Student: The target is a predicted transcriptional regulator from the Terrabacteria group: MKFNPAIPIYLQIMDSLEKDIVTGTLHRGERIDSVRALADKFGVNLNTMQRACSELERQGILVTQRGIGRFVTEDDAVISSLKKAMTRQIVEEFKNGMKSIGHSNSDIVKIISEALKE

The starting nanobody, numbered sequentially rather than by an antibody scheme, is: QVQLQESGGGLVQAGGSLRLSCAASERTLSDMIVGWFRQGPGKEREFAAAISPIGGTTYYADSVKGRFTISRDNDKNTVYLQMNSLKPDDTAVYYCAAVYNYRVFLGEERRFYSYWGQGTQVTVSS

Co-folded model of the target and the binder:
Amino acid sequence: MKFNPAIPIYLQIMDSLEKDIVTGTLHRGERIDSVRALADKFGVNLNTMQRACSELERQGILVTQRGIGRFVTEDDAVISSLKKAMTRQIVEEFKNGMKSIGHSNSDIVKIISEALKE
Amino acid sequence: QVQLQESGGGLVQAGGSLRLSCAASERTLSDMIVGWFRQGPGKEREFAAAISPIGGTTYYADSVKGRFTISRDNDKNTVYLQMNSLKPDDTAVYYCAAVYNYRVFLGEERRFYSYWGQGTQVTVSS
Repeated sequence: MKFNPAIPIYLQIMDSLEKDIVTGTLHRGERIDSVRALADKFGVNLNTMQRACSELERQGILVTQRGIGRFVTEDDAVISSLKKAMTRQIVEEFKNGMKSIGHSNSDIVKIISEALKE
Repeated sequence: QVQLQESGGGLVQAGGSLRLSCAASERTLSDMIVGWFRQGPGKEREFAAAISPIGGTTYYADSVKGRFTISRDNDKNTVYLQMNSLKPDDTAVYYCAAVYNYRVFLGEERRFYSYWGQGTQVTVSS
């Protein structure tokens, strides 16, 4: 995985895993690879991967079953609220970006409506 | 455009309890991290607690952990801060703040928040 050097690596790992979860690439209730195996796959050190996984657990997105492994949550409400929150953040960043270069709300509507026709 | 209004402040004796409310003008708090900050006399505004839109995940400053509980009622578009075992050192103006994000561990930073209320005074007498 290529990382943007301007953003903390563990946040980019979280974003990648969150996208896999909300798209269903990682299914709810699915066992995920160990922290060591994930660190190898992403090409990152163990501590960075552990931090990403621990924050996902804190948020209830990953769940540890002691002695068995780490799993994507079974809770559809958590996955649905994650997708909703990711969507709202993307929309807000888009709105702020467009306004920062001088677009009004009506300009934004016209621009995105045309872009979606392409 | 999100307007936040705190309520529930007042005078309380040490050891007492108080519940603060943060209400929003629009039904958007369910999509936001909401945090509580406080500013004591002669002090900088400091983080107290935050709640995520995902799974109700919470985060607390060490100074309030175990005594304060942040919660959210999405039907009322309101976030609460339940403050128990209050001490004179808890005397401060309490501010609610909000931002469109979901990673609650980023919520300790004042600069992270986009919207702020006007504050409500809490005074804890000895």

How does it sit?

Tutor: It lies across a mostly helical surface. In CDR1, Asp31 forms salt bridges with target Lys84 and Arg88. In CDR2, Ile54 meets target Leu82, while Thr57 and Tyr59 rest against target Arg58. CDR3 reaches target Arg88 through Tyr100, Glu18 through Tyr102 and Arg103, and Tyr10, Leu11, Met14 and Glu55 through Phe105. All structures and outcomes here are computed predictions, not measurements.

Student: Round one mutates the nanobody's Tyr100 to Gln and Arg103 to Gly. What happens?

Tutor: A large predicted loss, with no reliable pose. Tyr100 had hydrogen-bonded to target Arg88, and Arg103 had paired with target Glu18. Losing either could be responsible.

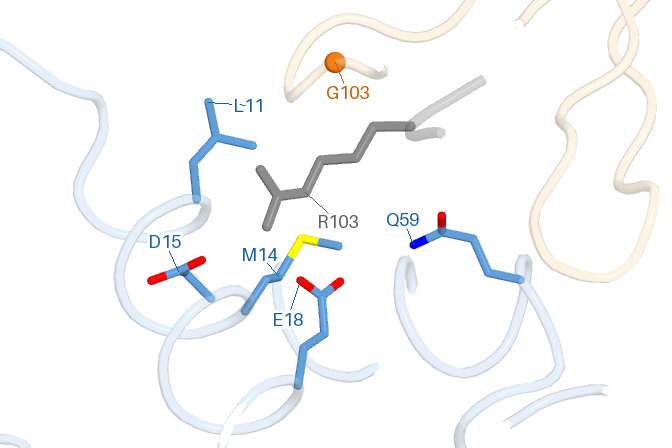
Arg103 to Gly overlaid on the earlier pose near target Met14 and Glu18, with the old side chain gray, the new orange and the target blue. Throughout, dashed lines are the polar contacts of just the one model drawn; the text goes by what most predictions agree on, which may be fewer bonds.

Student: And Gly56 to Asp?

Tutor: It scores far below the start and cannot be placed confidently. Gly56 has no consistent target contact, so perhaps CDR2 needs its flexibility or small size.

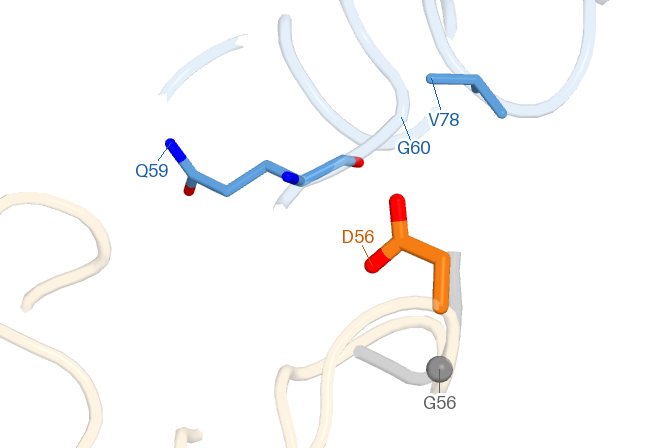
Gly56 to Asp overlaid on the earlier pose near target Gln59 and Gly60.

Student: What about Ile54 to Thr with Thr57 to Ser?

Tutor: They are predicted to diminish binding sharply, leaving the pose uncertain. Both trim side chains, plausibly weakening nonpolar contact with target Leu82, Arg58 and Gln59.

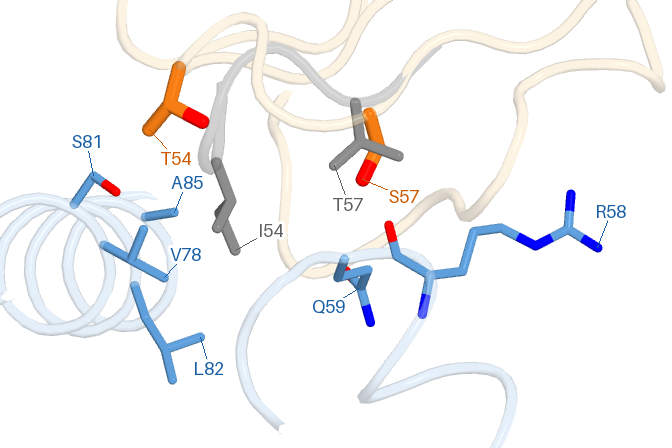
Ile54 to Thr and Thr57 to Ser overlaid on the earlier pose near target Arg58, Gln59 and Leu82.

Student: Thr57 to Trp and Asn101 to Gln?

Tutor: A predicted loss. Trp57 keeps contact with target Arg58 and Gln59 and hydrogen-bonds to their backbone, while Gln101, like Asn, only grazes target Gln89. These contacts don't explain the drop.

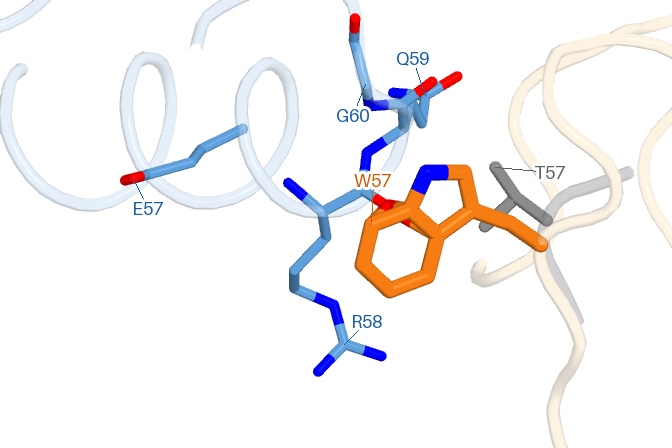
Thr57 to Trp beside target Arg58 and Gln59.

Student: Ile54 to Val with Arg103 to Ala?

Tutor: The pair is predicted to destabilize the complex greatly, and no dependable pose emerges. Shorter side chains may fall short of target Leu82, Met14 and Glu18.

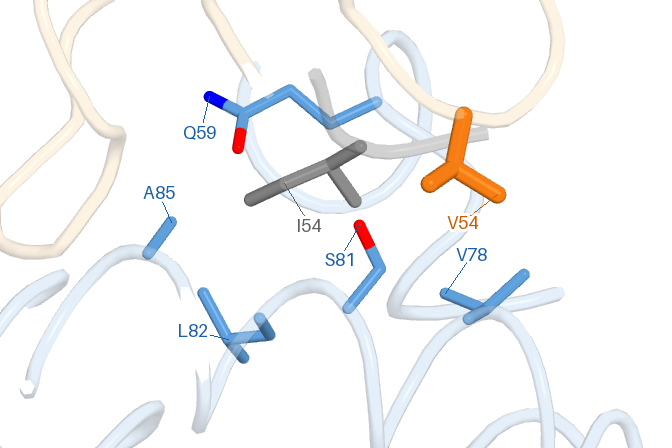
Ile54 to Val near target Leu82.

Student: Ser30 to Ala and Pro53 to Phe?

Tutor: This scores far below the start, without a trustworthy pose. The original residues only brush target Ser81, Lys84 and Ala85, so crowding or a reshaped CDR2 is just a guess.

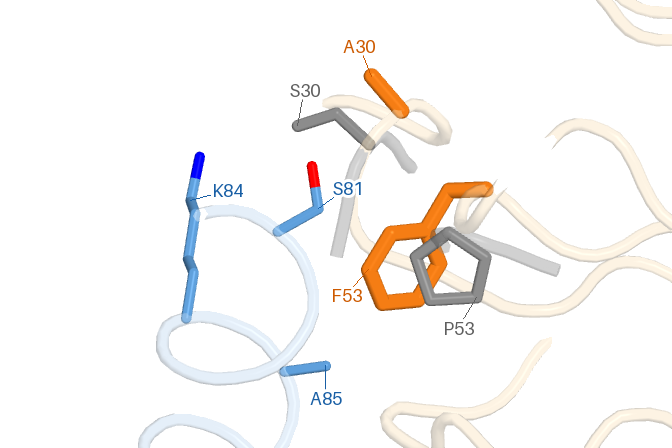
Pro53 to Phe and Ser30 to Ala near target Ser81, Lys84 and Ala85.

Student: Asn101 to Ser with Arg103 to Gly?

Tutor: A large predicted loss, with the placement unresolved. Asn101 hardly reaches the target, so I suspect removing Arg103 from target Met14 and Glu18, though that mutation isn't isolated.

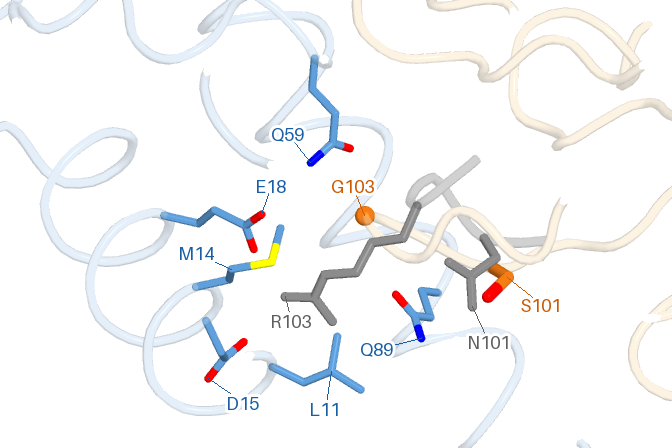
Arg103 to Gly and Asn101 to Ser overlaid on the earlier pose near target Met14, Glu18 and Gln89.

Student: Gly55 to Val and Asn101 to Glu?

Tutor: Together they are predicted to boost binding, making this the running best. Two marginal positions now engage: Val55 nestles against target Ala77 and makes a backbone hydrogen bond to target Ser81, and Glu101 hydrogen-bonds to target Gln89. Nanobody Pro53 also settles against target Ala85, although Tyr59 leaves target Arg58. Either mutation could supply the gain.

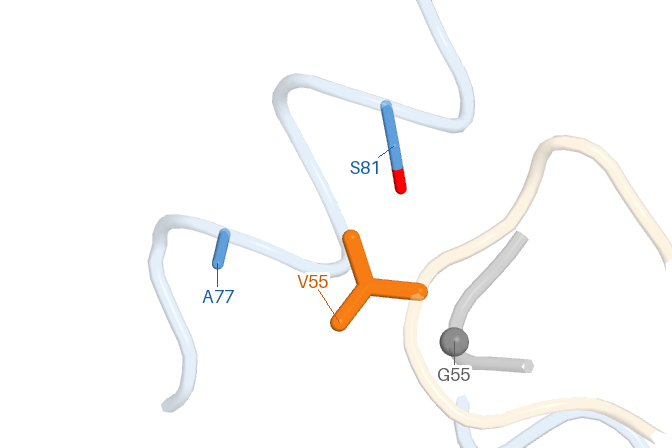
Gly55 to Val beside target Ala77 and Ser81.

Student: On that design, Val99 to Gly?

Tutor: A predicted gain, so it joins the running best. Neither residue holds a target contact, so glycine may act by letting CDR3 adjust. Neighboring Tyr100 gains a backbone hydrogen bond to target Gln89. Against that, nanobody Asp31 loses its bridge to target Lys84, and nanobody Arg27 approaches the like-charged target Arg88 and Lys95.

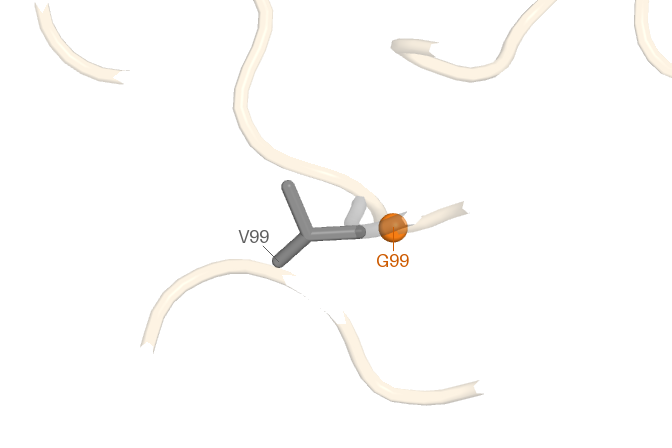
Val99 to Gly, with no target residue close enough to draw.

Student: Glu101 to Ser and Tyr102 to Arg?

Tutor: They score below the running best. Arg102 forms salt bridges with target Asp15 and Glu18 but gives up the ring's contact with target Leu82, and Ser101 drops the hydrogen bond to target Gln89. The new charge pairs apparently don't compensate.

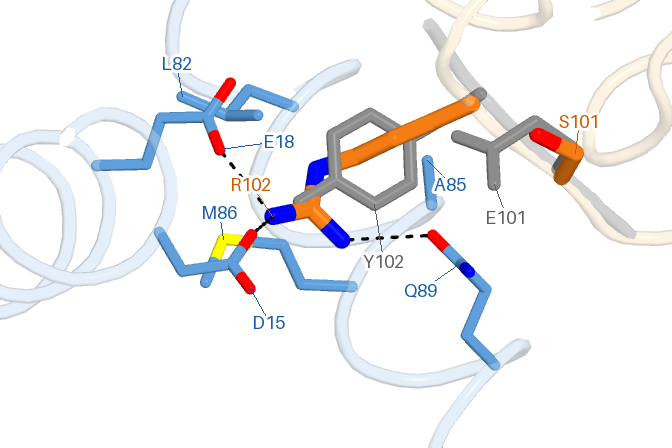
Tyr102 to Arg and Glu101 to Ser near target Asp15, Glu18, Leu82 and Gln89.

Student: Ile54 to Phe with Glu101 to Asp?

Tutor: They are predicted to diminish binding greatly. Phe54 touches more of the target, including Ile61, but nanobody Pro53 and Val55 lose their holds, suggesting a displaced loop. The shorter Asp101 also lacks the hydrogen bond to target Gln89.

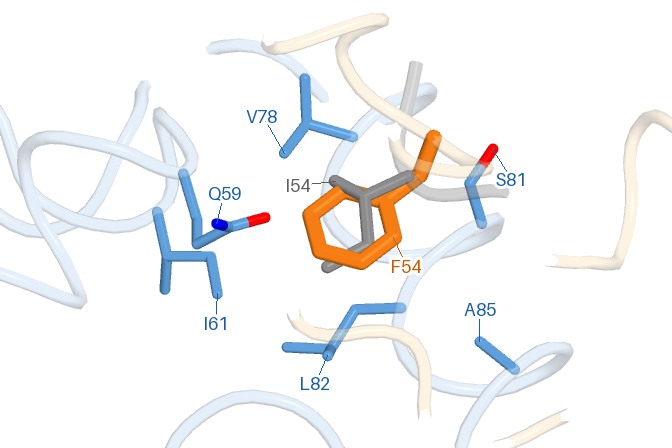
Ile54 to Phe among target Gln59, Ile61, Ser81 and Leu82.

Student: Ser30 to Ile and Val55 to Phe?

Tutor: A large predicted loss. Ile30 finds no lasting contact, while Phe55 trades target Ala77 and the Ser81 hydrogen bond for target Val78. The ring may be too bulky for valine's place.

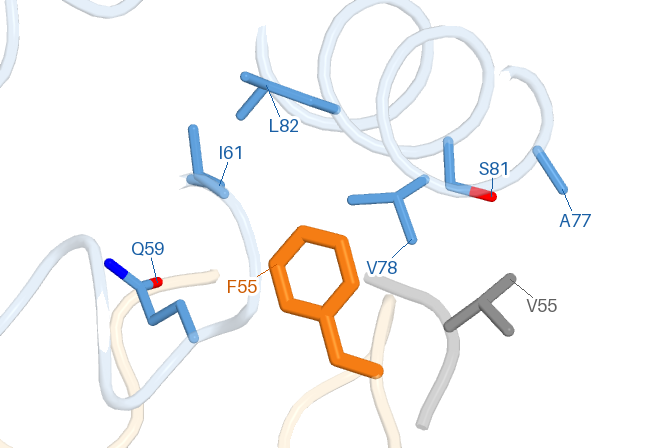
Val55 to Phe near target Ala77, Val78 and Ser81.

Student: Ile33 to Thr and Phe105 to His?

Tutor: This is predicted to stabilize the complex and becomes the running best. His105 keeps a ring against target Met14 and adds hydrogen bonds to target Tyr10 and Glu55, which phenylalanine's side chain cannot make. Position 33 stays off the target but might help indirectly. Nanobody Asp31 and Tyr59 recover their lost contacts, while Arg103 gains target Leu11 and loses its Glu18 salt bridge.

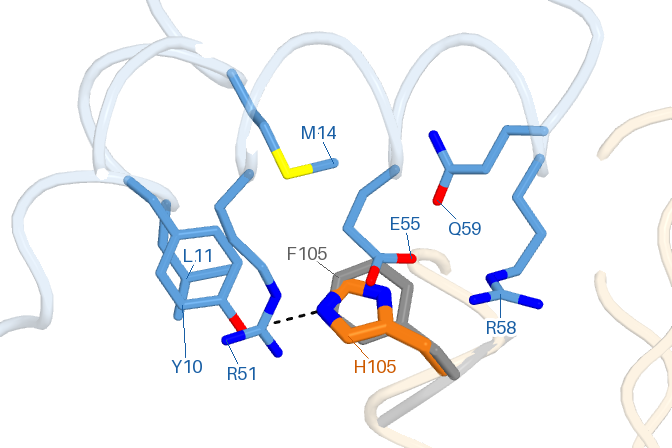
Phe105 to His near target Tyr10, Met14 and Glu55.

Student: Tyr102 to Glu?

Tutor: It scores far below the running best. Tyrosine hydrogen-bonds to target Glu18 and covers Leu82, Ala85, Met86 and Gln89. Glutamate keeps only Ala85 and brings negative charge near Glu18, so lost packing and repulsion probably combine.

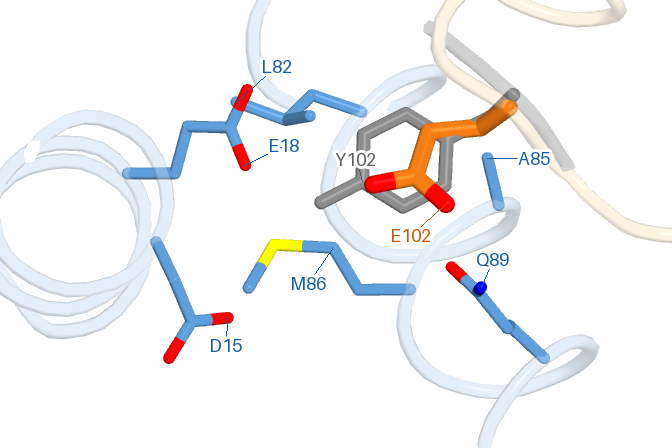
Tyr102 to Glu near target Glu18, Leu82, Ala85 and Met86.

Student: Ile54 to Phe with Tyr59 to Ile?

Tutor: The predicted loss is large. Phe54 again reaches target Ile61 while nanobody Pro53 and Val55 lose their earlier contacts, which strengthens the case for crowding. However, Ile59 also lets go of most contact with target Arg58.

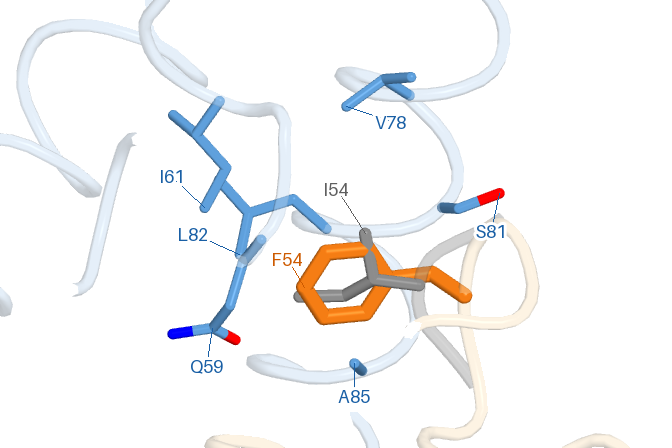
Ile54 to Phe beside target Gln59, Ile61 and Leu82.

Student: Tyr100 to Asn and Glu101 to Gly?

Tutor: They are predicted to destabilize the complex. Asn100 keeps target Glu92 but loses Arg88, and Gly101 forfeits the hydrogen bond to target Gln89. Nanobody Arg103 gains salt bridges to target Asp15 and Glu18, seemingly not enough.

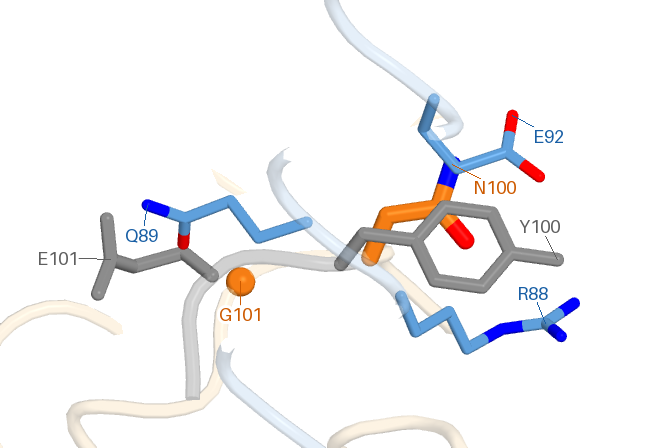
Tyr100 to Asn and Glu101 to Gly near target Arg88, Gln89 and Glu92.

Student: Arg103 to Tyr?

Tutor: That scores below the running best. Tyr103 keeps target Leu11 and Met14 and hydrogen-bonds to Glu18, but loses Gln59. Nanobody Tyr102 and His105 lose packing against target Glu18 and Met14, respectively, so the ring may disturb its neighbors.

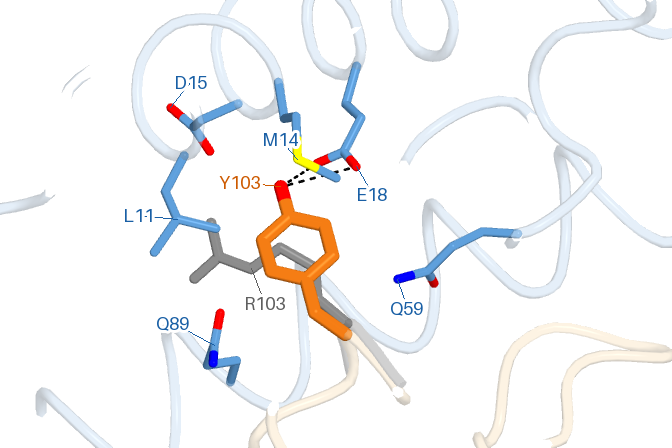
Arg103 to Tyr near target Leu11, Met14, Glu18 and Gln59.

Student: Which design comes out best overall?

Tutor: The one carrying Ile33 to Thr, Gly55 to Val, Val99 to Gly, Asn101 to Glu and Phe105 to His. It scores far above the start, with a confidently predicted interface: QVQLQESGGGLVQAGGSLRLSCAASERTLSDMTVGWFRQGPGKEREFAAAISPIVGTTYYADSVKGRFTISRDNDKNTVYLQMNSLKPDDTAVYYCAAGYEYRVHLGEERRFYSYWGQGTQVTVSS

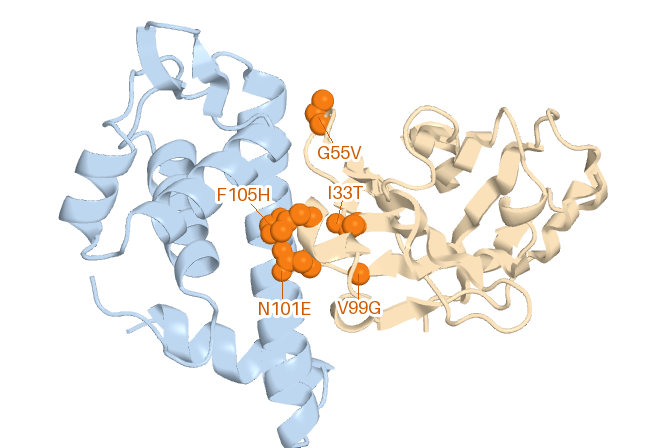
The final complex, target pale blue and nanobody pale orange, with mutated side chains as orange spheres.

Student: So what does this target want from a binder?

Tutor: In CDR3, the predictions favor Tyr102 spanning target Glu18 and the nonpolar patch of Leu82, Ala85 and Met86, with the long Arg103 along target Leu11 and Met14. They also favor designs with Tyr100 against target Arg88, Glu101 reaching target Gln89, and a polar ring, His105, between target Tyr10 and Glu55. Elsewhere, the best design sets medium hydrophobic residues, Ile54 and Val55, against target Leu82 and Ala77, and acidic Asp31 against target Lys84 and Arg88.

They favor glycine at nanobody positions 56 and 99, and disfavor acid at 102 and, more tentatively, bulky rings at 53 to 55 or trimming 54 and 103. Many of these preferences rest on paired mutations, and extra salt bridges or contacts often accompany a predicted loss when existing ones are disturbed.